The problem posed by this site on glutamyl-tRNA amidotransferase, from a Rhodobiaceae bacterium, was how to cover a small greasy patch ringed by charges of both signs. A binder had to bury that patch while accommodating the arginines, lysines and glutamates around it. Every structure and binding outcome here was computed, and none was measured.

The target sequence: MLEDLIKEELVKSMKERDILRVSTLRMINASIKDLEISRRPSNSNQIKDEDIIQILSKMIKQRREAAVTFEKGGRKDLQDKENEEIKIIEEFMPNQLSDEETHEIVNDILNENDFKEMRDMGSAMSILKEKFSGKMNLGLASKIVKEKLEG

The starting design, a 67-residue minibinder: PDFRRAFEAAGRDRGERLLRFFRLVAEEARDPEVREYALALVRFAERDGSFEFFEDEDFEYILERAD

Predicted starting complex, target first:
């Protein structure tokens, strides 16, 4: 059960005095508890791993958006903190592609389809979404595609 | 909205004044990029429980792009 793993990691992080990791895992547990409470009236009260993955995905998405925003505003220190929290949350996401794997796959897709120009951007992203939705950071993939097609 | 006047009218604590200011900007600014920046700061402050990370340049960023 993913919830049990997160609880075990929280206890371990407290023993190791990893302040950021403890804080991040506590926020995950709070979100799980909020979902559990919201379900009590409906008799659908069992929290499944799929529910937790949706929580984690939302948390990652919000932090990635904040990281981009802080980068634009010149706040690299805050950008780095958002990215650090993302890495912690990603430990509990199954089947996620790494940044390196994402780079490789994007390069492969562009080469296999001979996509070379910005007019190919839509076609490239359509393929990536179709094949890797839920596994790939599509925001990162979009940046990589744009960089390769512009450059 | 008159964001400078709202900032000057905020409470005594610099951190709390900036938090109130950024909340107002997140709700009322016309430029979506400005709203996103202010919202990111507010959410970060709420998670951290501290206002020490706010910089004068955050305020200037907002003012340069606000009304």
């Amino acid at each position: 059960m993913l919830e049990d793993l997160i609880k075990e990691e929280l206890v371990k992080s407290m023993k190791e005095r990893d302040i950021l990791r403890v804080s991040t895992l506590r926020m995950i547990n709070a979100s799980i508890k909020d979902l559990e409470i919201s379900r009590r009236p409906s008799n659908s009260n069992q929290i499944k791993d799929e529910d937790i993955i949706q929580i984690l995905s939302k948390m990652i998405k919000q932090r990635r958006e904040a990281a981009v925003t802080f980068e634009k505003g010149g706040r690299k220190d805050l950008q780095d903190k958002e990215n650090e929290e993302i890495k912690i949350i990603e430990e509990f996401m199954p089947n996620q592609l790494s940044d390196e794997e994402t780079h490789e796959i994007v390069n492969d897709i562009l080469n296999e389809n001979d996509f070379k120009e910005m007019r190919d951007m839509g076609s490239a992203m359509s393929i990536l979404k179709e094949k890797f939705s839920g596994k790939m950071n599509l925001g990162l993939a979009s940046k990589i595609v744009k960089e390769k097609l512009e450059g | 909205p008159d964001f400078r006047r709202a900032f000057e009218a905020a409470g005594r604590d610099r951190g709390e004044r900036l938090l109130r200011f950024f909340r107002l900007v997140a709700e009322e600014a016309r430029d979506p990029e400005v709203r996103e920046y202010a919202l990111a700061l507010v959410r970060f402050a709420e998670r951290d429980g501290s206002f020490e990370f706010f910089e004068d340049e955050d305020f200037e960023y907002i003012l340069e792009r606000a009304d």

The binder's third helix laid Y37, A40, L41 and F44 across a target surface formed by A66, T69, F70 and L78. The binder's following loop and fourth helix met the target's R75, which sits in a turn between two helices. Each new design was made from the running best and compared with it.

The first design, E33R/R47Y, changed both ends of the third helix. E33 had formed a salt bridge with target K72, while R47 had rested against target M27 and R63 and paired with E82 and E85. The design was predicted to bind worse, and no reliable pose emerged. Either mutation could have been responsible, since one put a positive charge near a lysine and the other withdrew one from two glutamates.

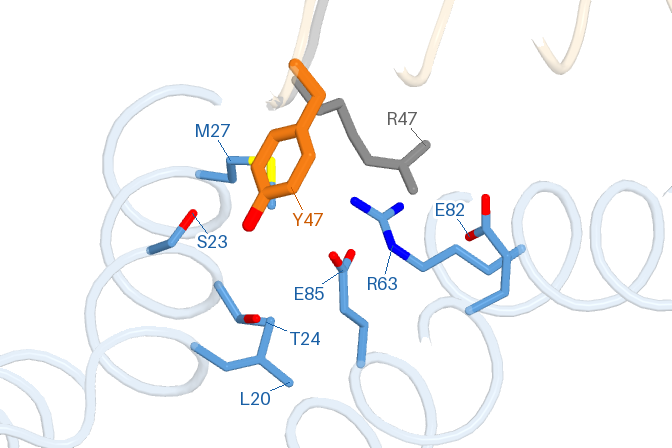
R47Y, laid onto the earlier pose near target M27, R63, E82 and E85, with the old side chain gray, the new one orange and target residues blue. Here and below, any dashes link polar atoms that lie close in one sampled model; the text goes by what most predictions agree on, which may be fewer bonds.

Next came E36P/F53Y. E36, in the third helix, had only grazed target T69, and F53, in the loop, had leaned on target L78 with a backbone hydrogen bond to R75. Predicted affinity increased greatly, and this became the running best. Y53 kept those contacts and also packed against and hydrogen bonded to target K81, which lost its salt bridge to binder D48. Binder Y37 gained a backbone hydrogen bond to target T69. P36 still hardly met the target, but proline may have stiffened the start of its helix. The two contributions could not be separated.

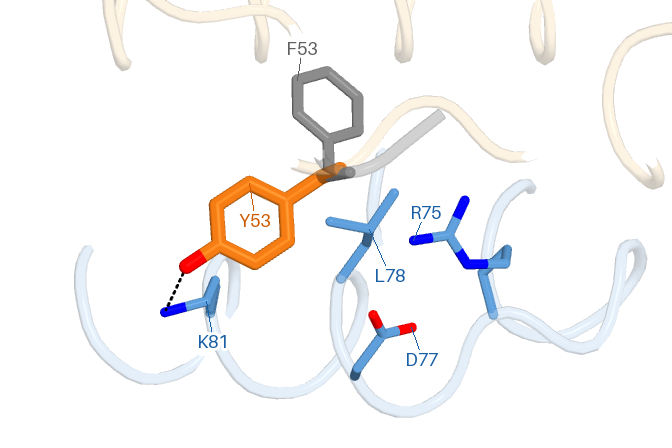
F53Y beside target R75, D77, L78 and K81.

In F44R/Y53E/E55N, F44 had lain on target L78 and K81, Y53 had made the contacts just described, and E55 had paired with target R75, close to D77. The score was about level, so the running best stayed. R44 reached target E82 and E85, E53 took over the salt bridge to R75, and N55 all but let go. New ion pairs may have offset the lost rings, though R44 and E53 each acquired a neighbor of like charge.

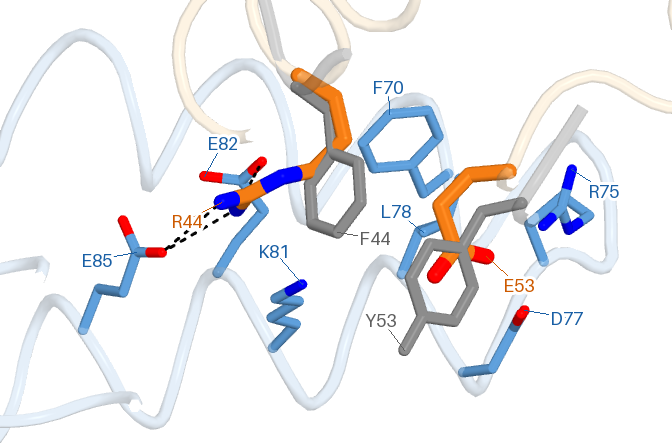
F44R and Y53E among target F70, R75, D77, L78, K81, E82 and E85.

E55R/E57Q altered the loop glutamate lying between target R75 and D77, along with a fourth-helix glutamate that had no lasting contact. This design was predicted to bind more tightly, and both mutations were carried forward. R55 packed against target R75 despite their shared charge, as arginines can by stacking. Q57 also lay on R75 and hydrogen bonded to the backbone of target G74. That grip on the turn, or relief of the repulsion from D77, could have outweighed the lost salt bridge.

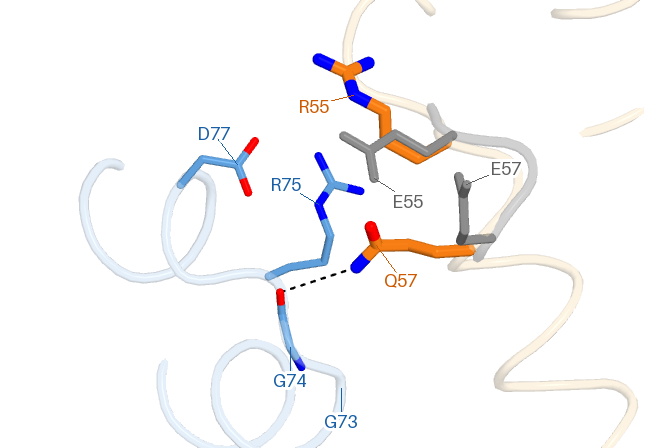
E55R and E57Q at target G73, G74, R75 and D77.

A10L/R47K combined a loop position away from the interface with the arginine that bridged target E82 and E85. The result was inferior by the score and was dropped. K47 kept target M27 and E85 but missed E82, and binder Y37 lost its hydrogen bond to T69. The shorter side chain may have reached less well in this pose, although L10, which made no steady contact, could have acted through the fold.

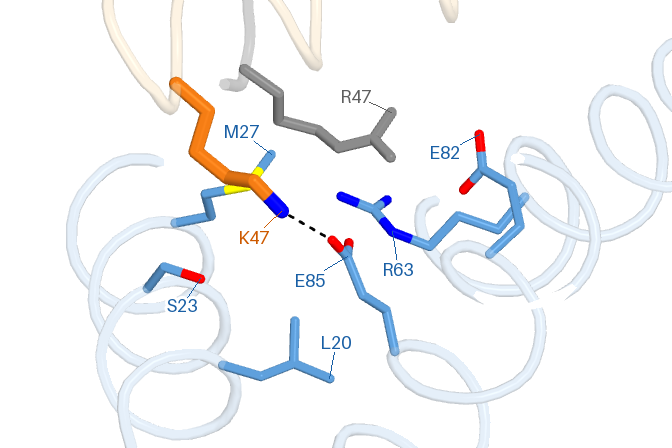
R47K near target M27, R63, E82 and E85.

R43Y/D58E replaced a third-helix arginine that merely brushed target Q62 and lengthened the fourth-helix aspartate paired with target R75. Predicted affinity decreased sharply, and the complex could not be modelled with confidence. D58E preserved the charge, so if it was the cause, the salt bridge probably depended on exact reach. The new ring at 43 was also a suspect.

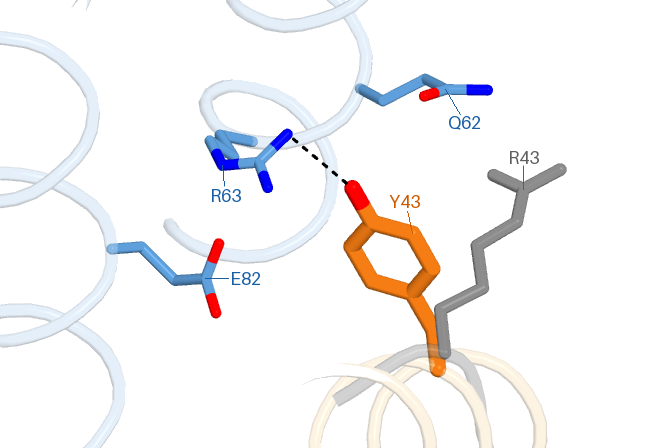
R43Y beside target Q62, R63 and E82.

R43F/Y53F again changed the arginine at the edge of target Q62, and removed the hydroxyl from the tyrosine bonded to target K81. The design was predicted to bind about as well, and the running best was unchanged. F43 settled on target Q62 and R63, F53 retained L78 and the backbone bond to R75, and K81 paired with binder D48 again. A ring evidently could fit at 43, which shifted suspicion toward D58E in the previous design. The hydroxyl at 53 looked replaceable.

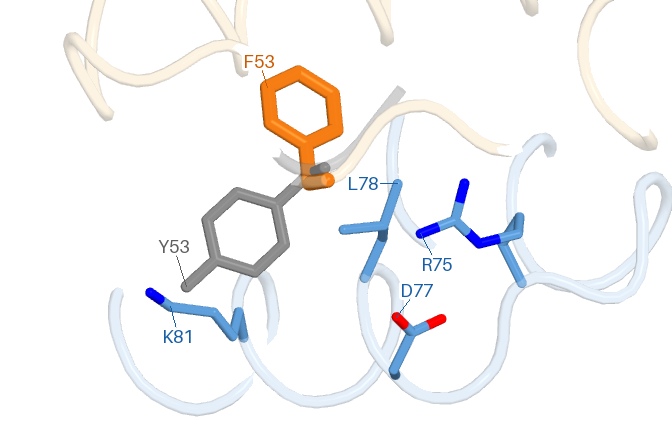
Y53F with target R75, D77, L78 and K81.

V34A/R47K/D48E made three mutations in the third helix. Neither V34 nor D48 had held a steady contact, whereas R47 had bound the target's glutamate pair. This combination was superior by the score and became the running best. K47 now engaged both E82 and E85, and the longer E48 reached target K81. Binder F44 added contacts with target F70 and E82, while A34 stayed off the interface. Since R47K had also appeared in a losing design, the gain more likely came from its companions or from the combination, perhaps from adjacent opposite charges matching those on the target.

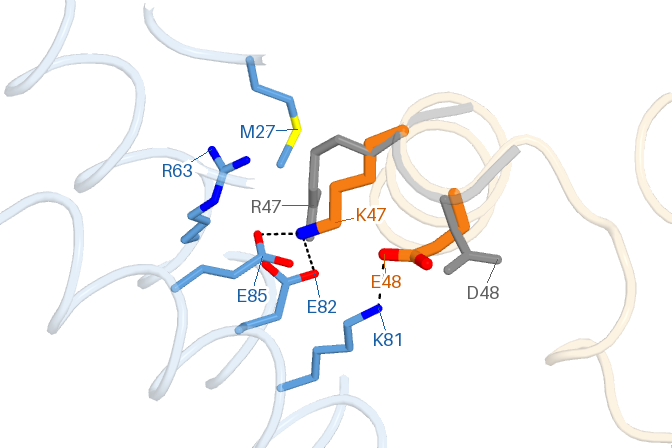
R47K and D48E facing target M27, R63, K81, E82 and E85.

Y37F/F44W varied the two central rings. Y37 had covered target T69, F70 and G73, and F44 had covered F70, L78, K81 and E82. The pair was predicted to bind more weakly and was not kept. F37 retained the backbone hydrogen bond but shifted from T69 toward R75, and W44 lost F70. The salt bridges from binder K47 to target E82 and from E48 to K81 also disappeared, suggesting that the bulkier indole had disturbed its neighbors, though the missing hydroxyl may have mattered too.

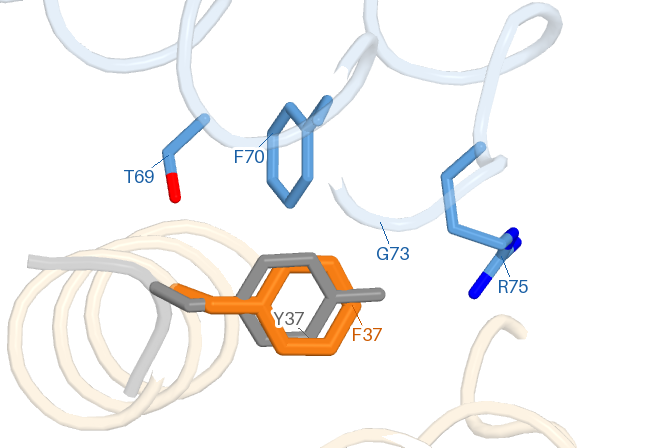
Y37F against target T69, F70, G73 and R75.

Y37I/A40S changed the same tyrosine together with the alanine nestled against target A66 and F70. Predicted affinity fell, leaving the running best in place. I37 gave up target G73 and the backbone bond to T69, while S40 kept its packing and made its own bond to T69. That apparently did not compensate for the loss of the broad ring, or for placing a polar group on a nonpolar surface.

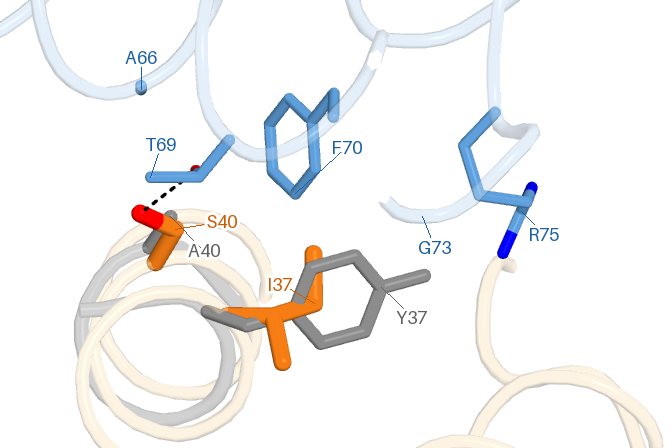
Y37I and A40S over target A66, T69, F70, G73 and R75.

F51L/Y53A trimmed two loop aromatics. F51 had no regular target contact, and Y53 had been resting on target L78 with its backbone bonded to R75. Predicted affinity was essentially unchanged, and the mutations were not adopted. A53 lost L78 but kept the hydrogen bond, and a few third-helix contacts slipped. The backbone at 53 therefore seemed more important than the side chain.

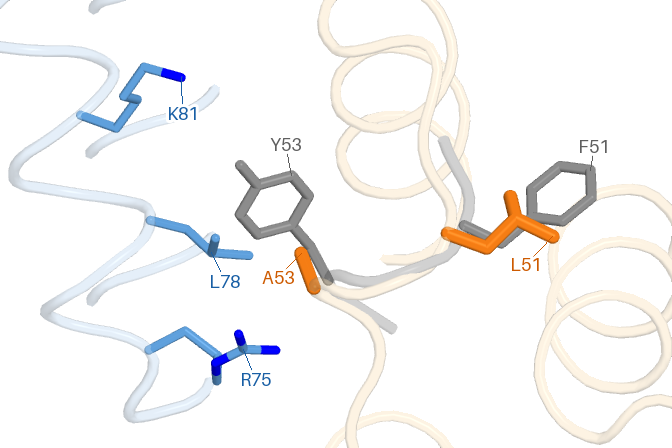
Y53A and F51L near target R75, L78 and K81.

In E33S/A40I, the glutamate had by now been only skimming target T69, and the alanine had sat against A66 and F70. The design was predicted to bind far worse. S33 made no stable contact. I40 touched target A66, T69 and F70, but binder Y37 and Q57 lost their hydrogen bonds and R43 left target Q62. Most likely the branched side chain propped the helix away from the target, although E33S was not tested alone.

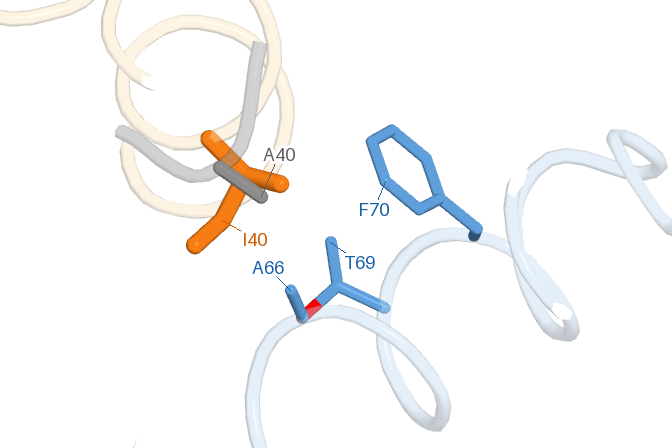
A40I against target A66, T69 and F70.

R17P/F51L/Y53A repeated the two loop mutations, including removal of the ring on target L78, and added one at a second-helix arginine outside the interface. It was markedly inferior by the score, with no convincing pose. Because the loop pair alone had been neutral, R17P was the likely cause. Proline cannot donate a backbone hydrogen bond and may have disrupted the helix and the fold it supported.

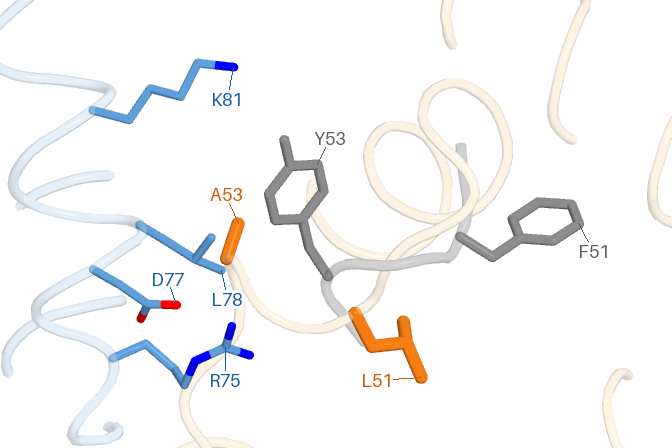
Y53A and F51L, laid onto the earlier pose near target R75, D77, L78 and K81.

Y37L/E48D/R55M altered the tyrosine over target T69, F70 and G73, the glutamate paired with K81, and the arginine lying on R75. Predicted binding weakened, and the design was set aside. L37 kept the packing without the backbone bond, D48 fell short of K81, and M55 still lay on R75. Losing the two polar links was a plausible explanation, but no single mutation could be blamed.

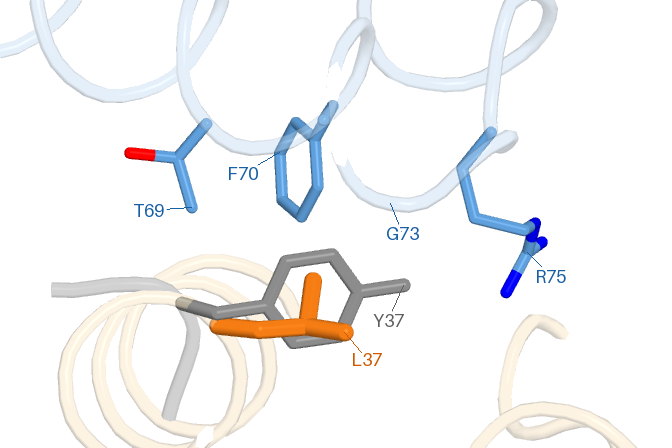
Y37L beside target T69, F70, G73 and R75.

D58S/Y61W addressed the fourth helix, where D58 had paired with target R75 and Y61 had packed against K72 and G73. This design was predicted to bind much more weakly and yielded no dependable pose. Serine could not replace the salt bridge, and tryptophan may have crowded the turn. Both designs that changed D58 had now fared very badly, though each carried another mutation.

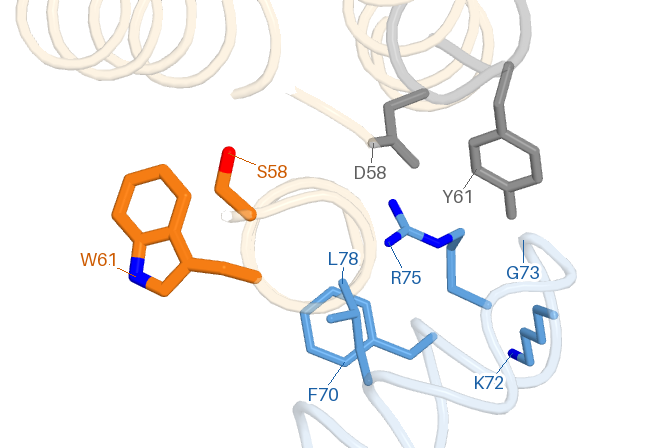
Y61W and D58S, laid onto the earlier pose by target F70, K72, G73, R75 and L78.

R55Q/Q57N shortened two side chains that had packed on target R75, with Q57 also bonded to the backbone of G73. Predicted affinity decreased. Q55 stayed on R75, but N57 lost steady contact altogether, probably because it was one methylene too short. Removing the like charge at 55 brought no evident rescue.

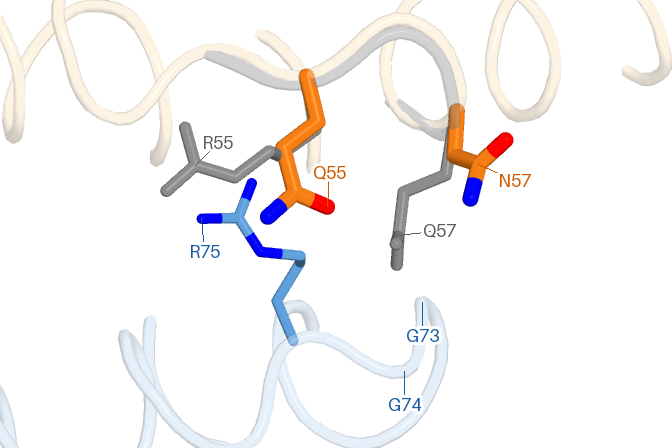
R55Q and Q57N at target G73, G74 and R75.

The best design overall therefore carried V34A/E36P/R47K/D48E/F53Y/E55R/E57Q. It was predicted to bind far better than the start, with a confidently modelled interface.

Its sequence: PDFRRAFEAAGRDRGERLLRFFRLVAEEARDPEARPYALALVRFAEKEGSFEYFRDQDFEYILERAD

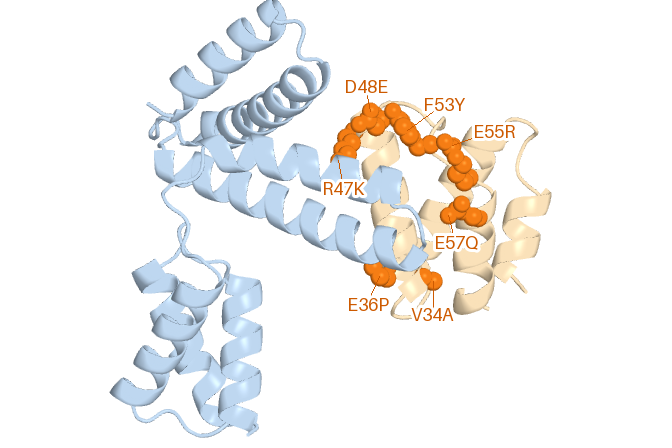
The final complex, with the target pale blue, the binder pale orange and the side chains that differ from the start as orange spheres.

The predictions favored a binder helix seated closely on target F70, with tyrosine at 37, a small alanine at 40, leucine at 41 and phenylalanine at 44. At the charged end, they favored a positive residue at 47 for target E82 and E85, beside a glutamate at 48 long enough to reach K81. Around target R75 and its turn, they favored aspartate at 58, glutamine at 57, arginine at 55 and a backbone hydrogen bond from 53, whose side chain could vary, with Y61 resting on target K72 and G73. Since mutations came in groups, these preferences remained inferences. The changes to avoid appeared to be extra bulk at 40 or 44, replacement of Y37 or D58, shorter side chains at 48 or 57, and proline in the second helix, even though proline at 36 accompanied the largest predicted gain.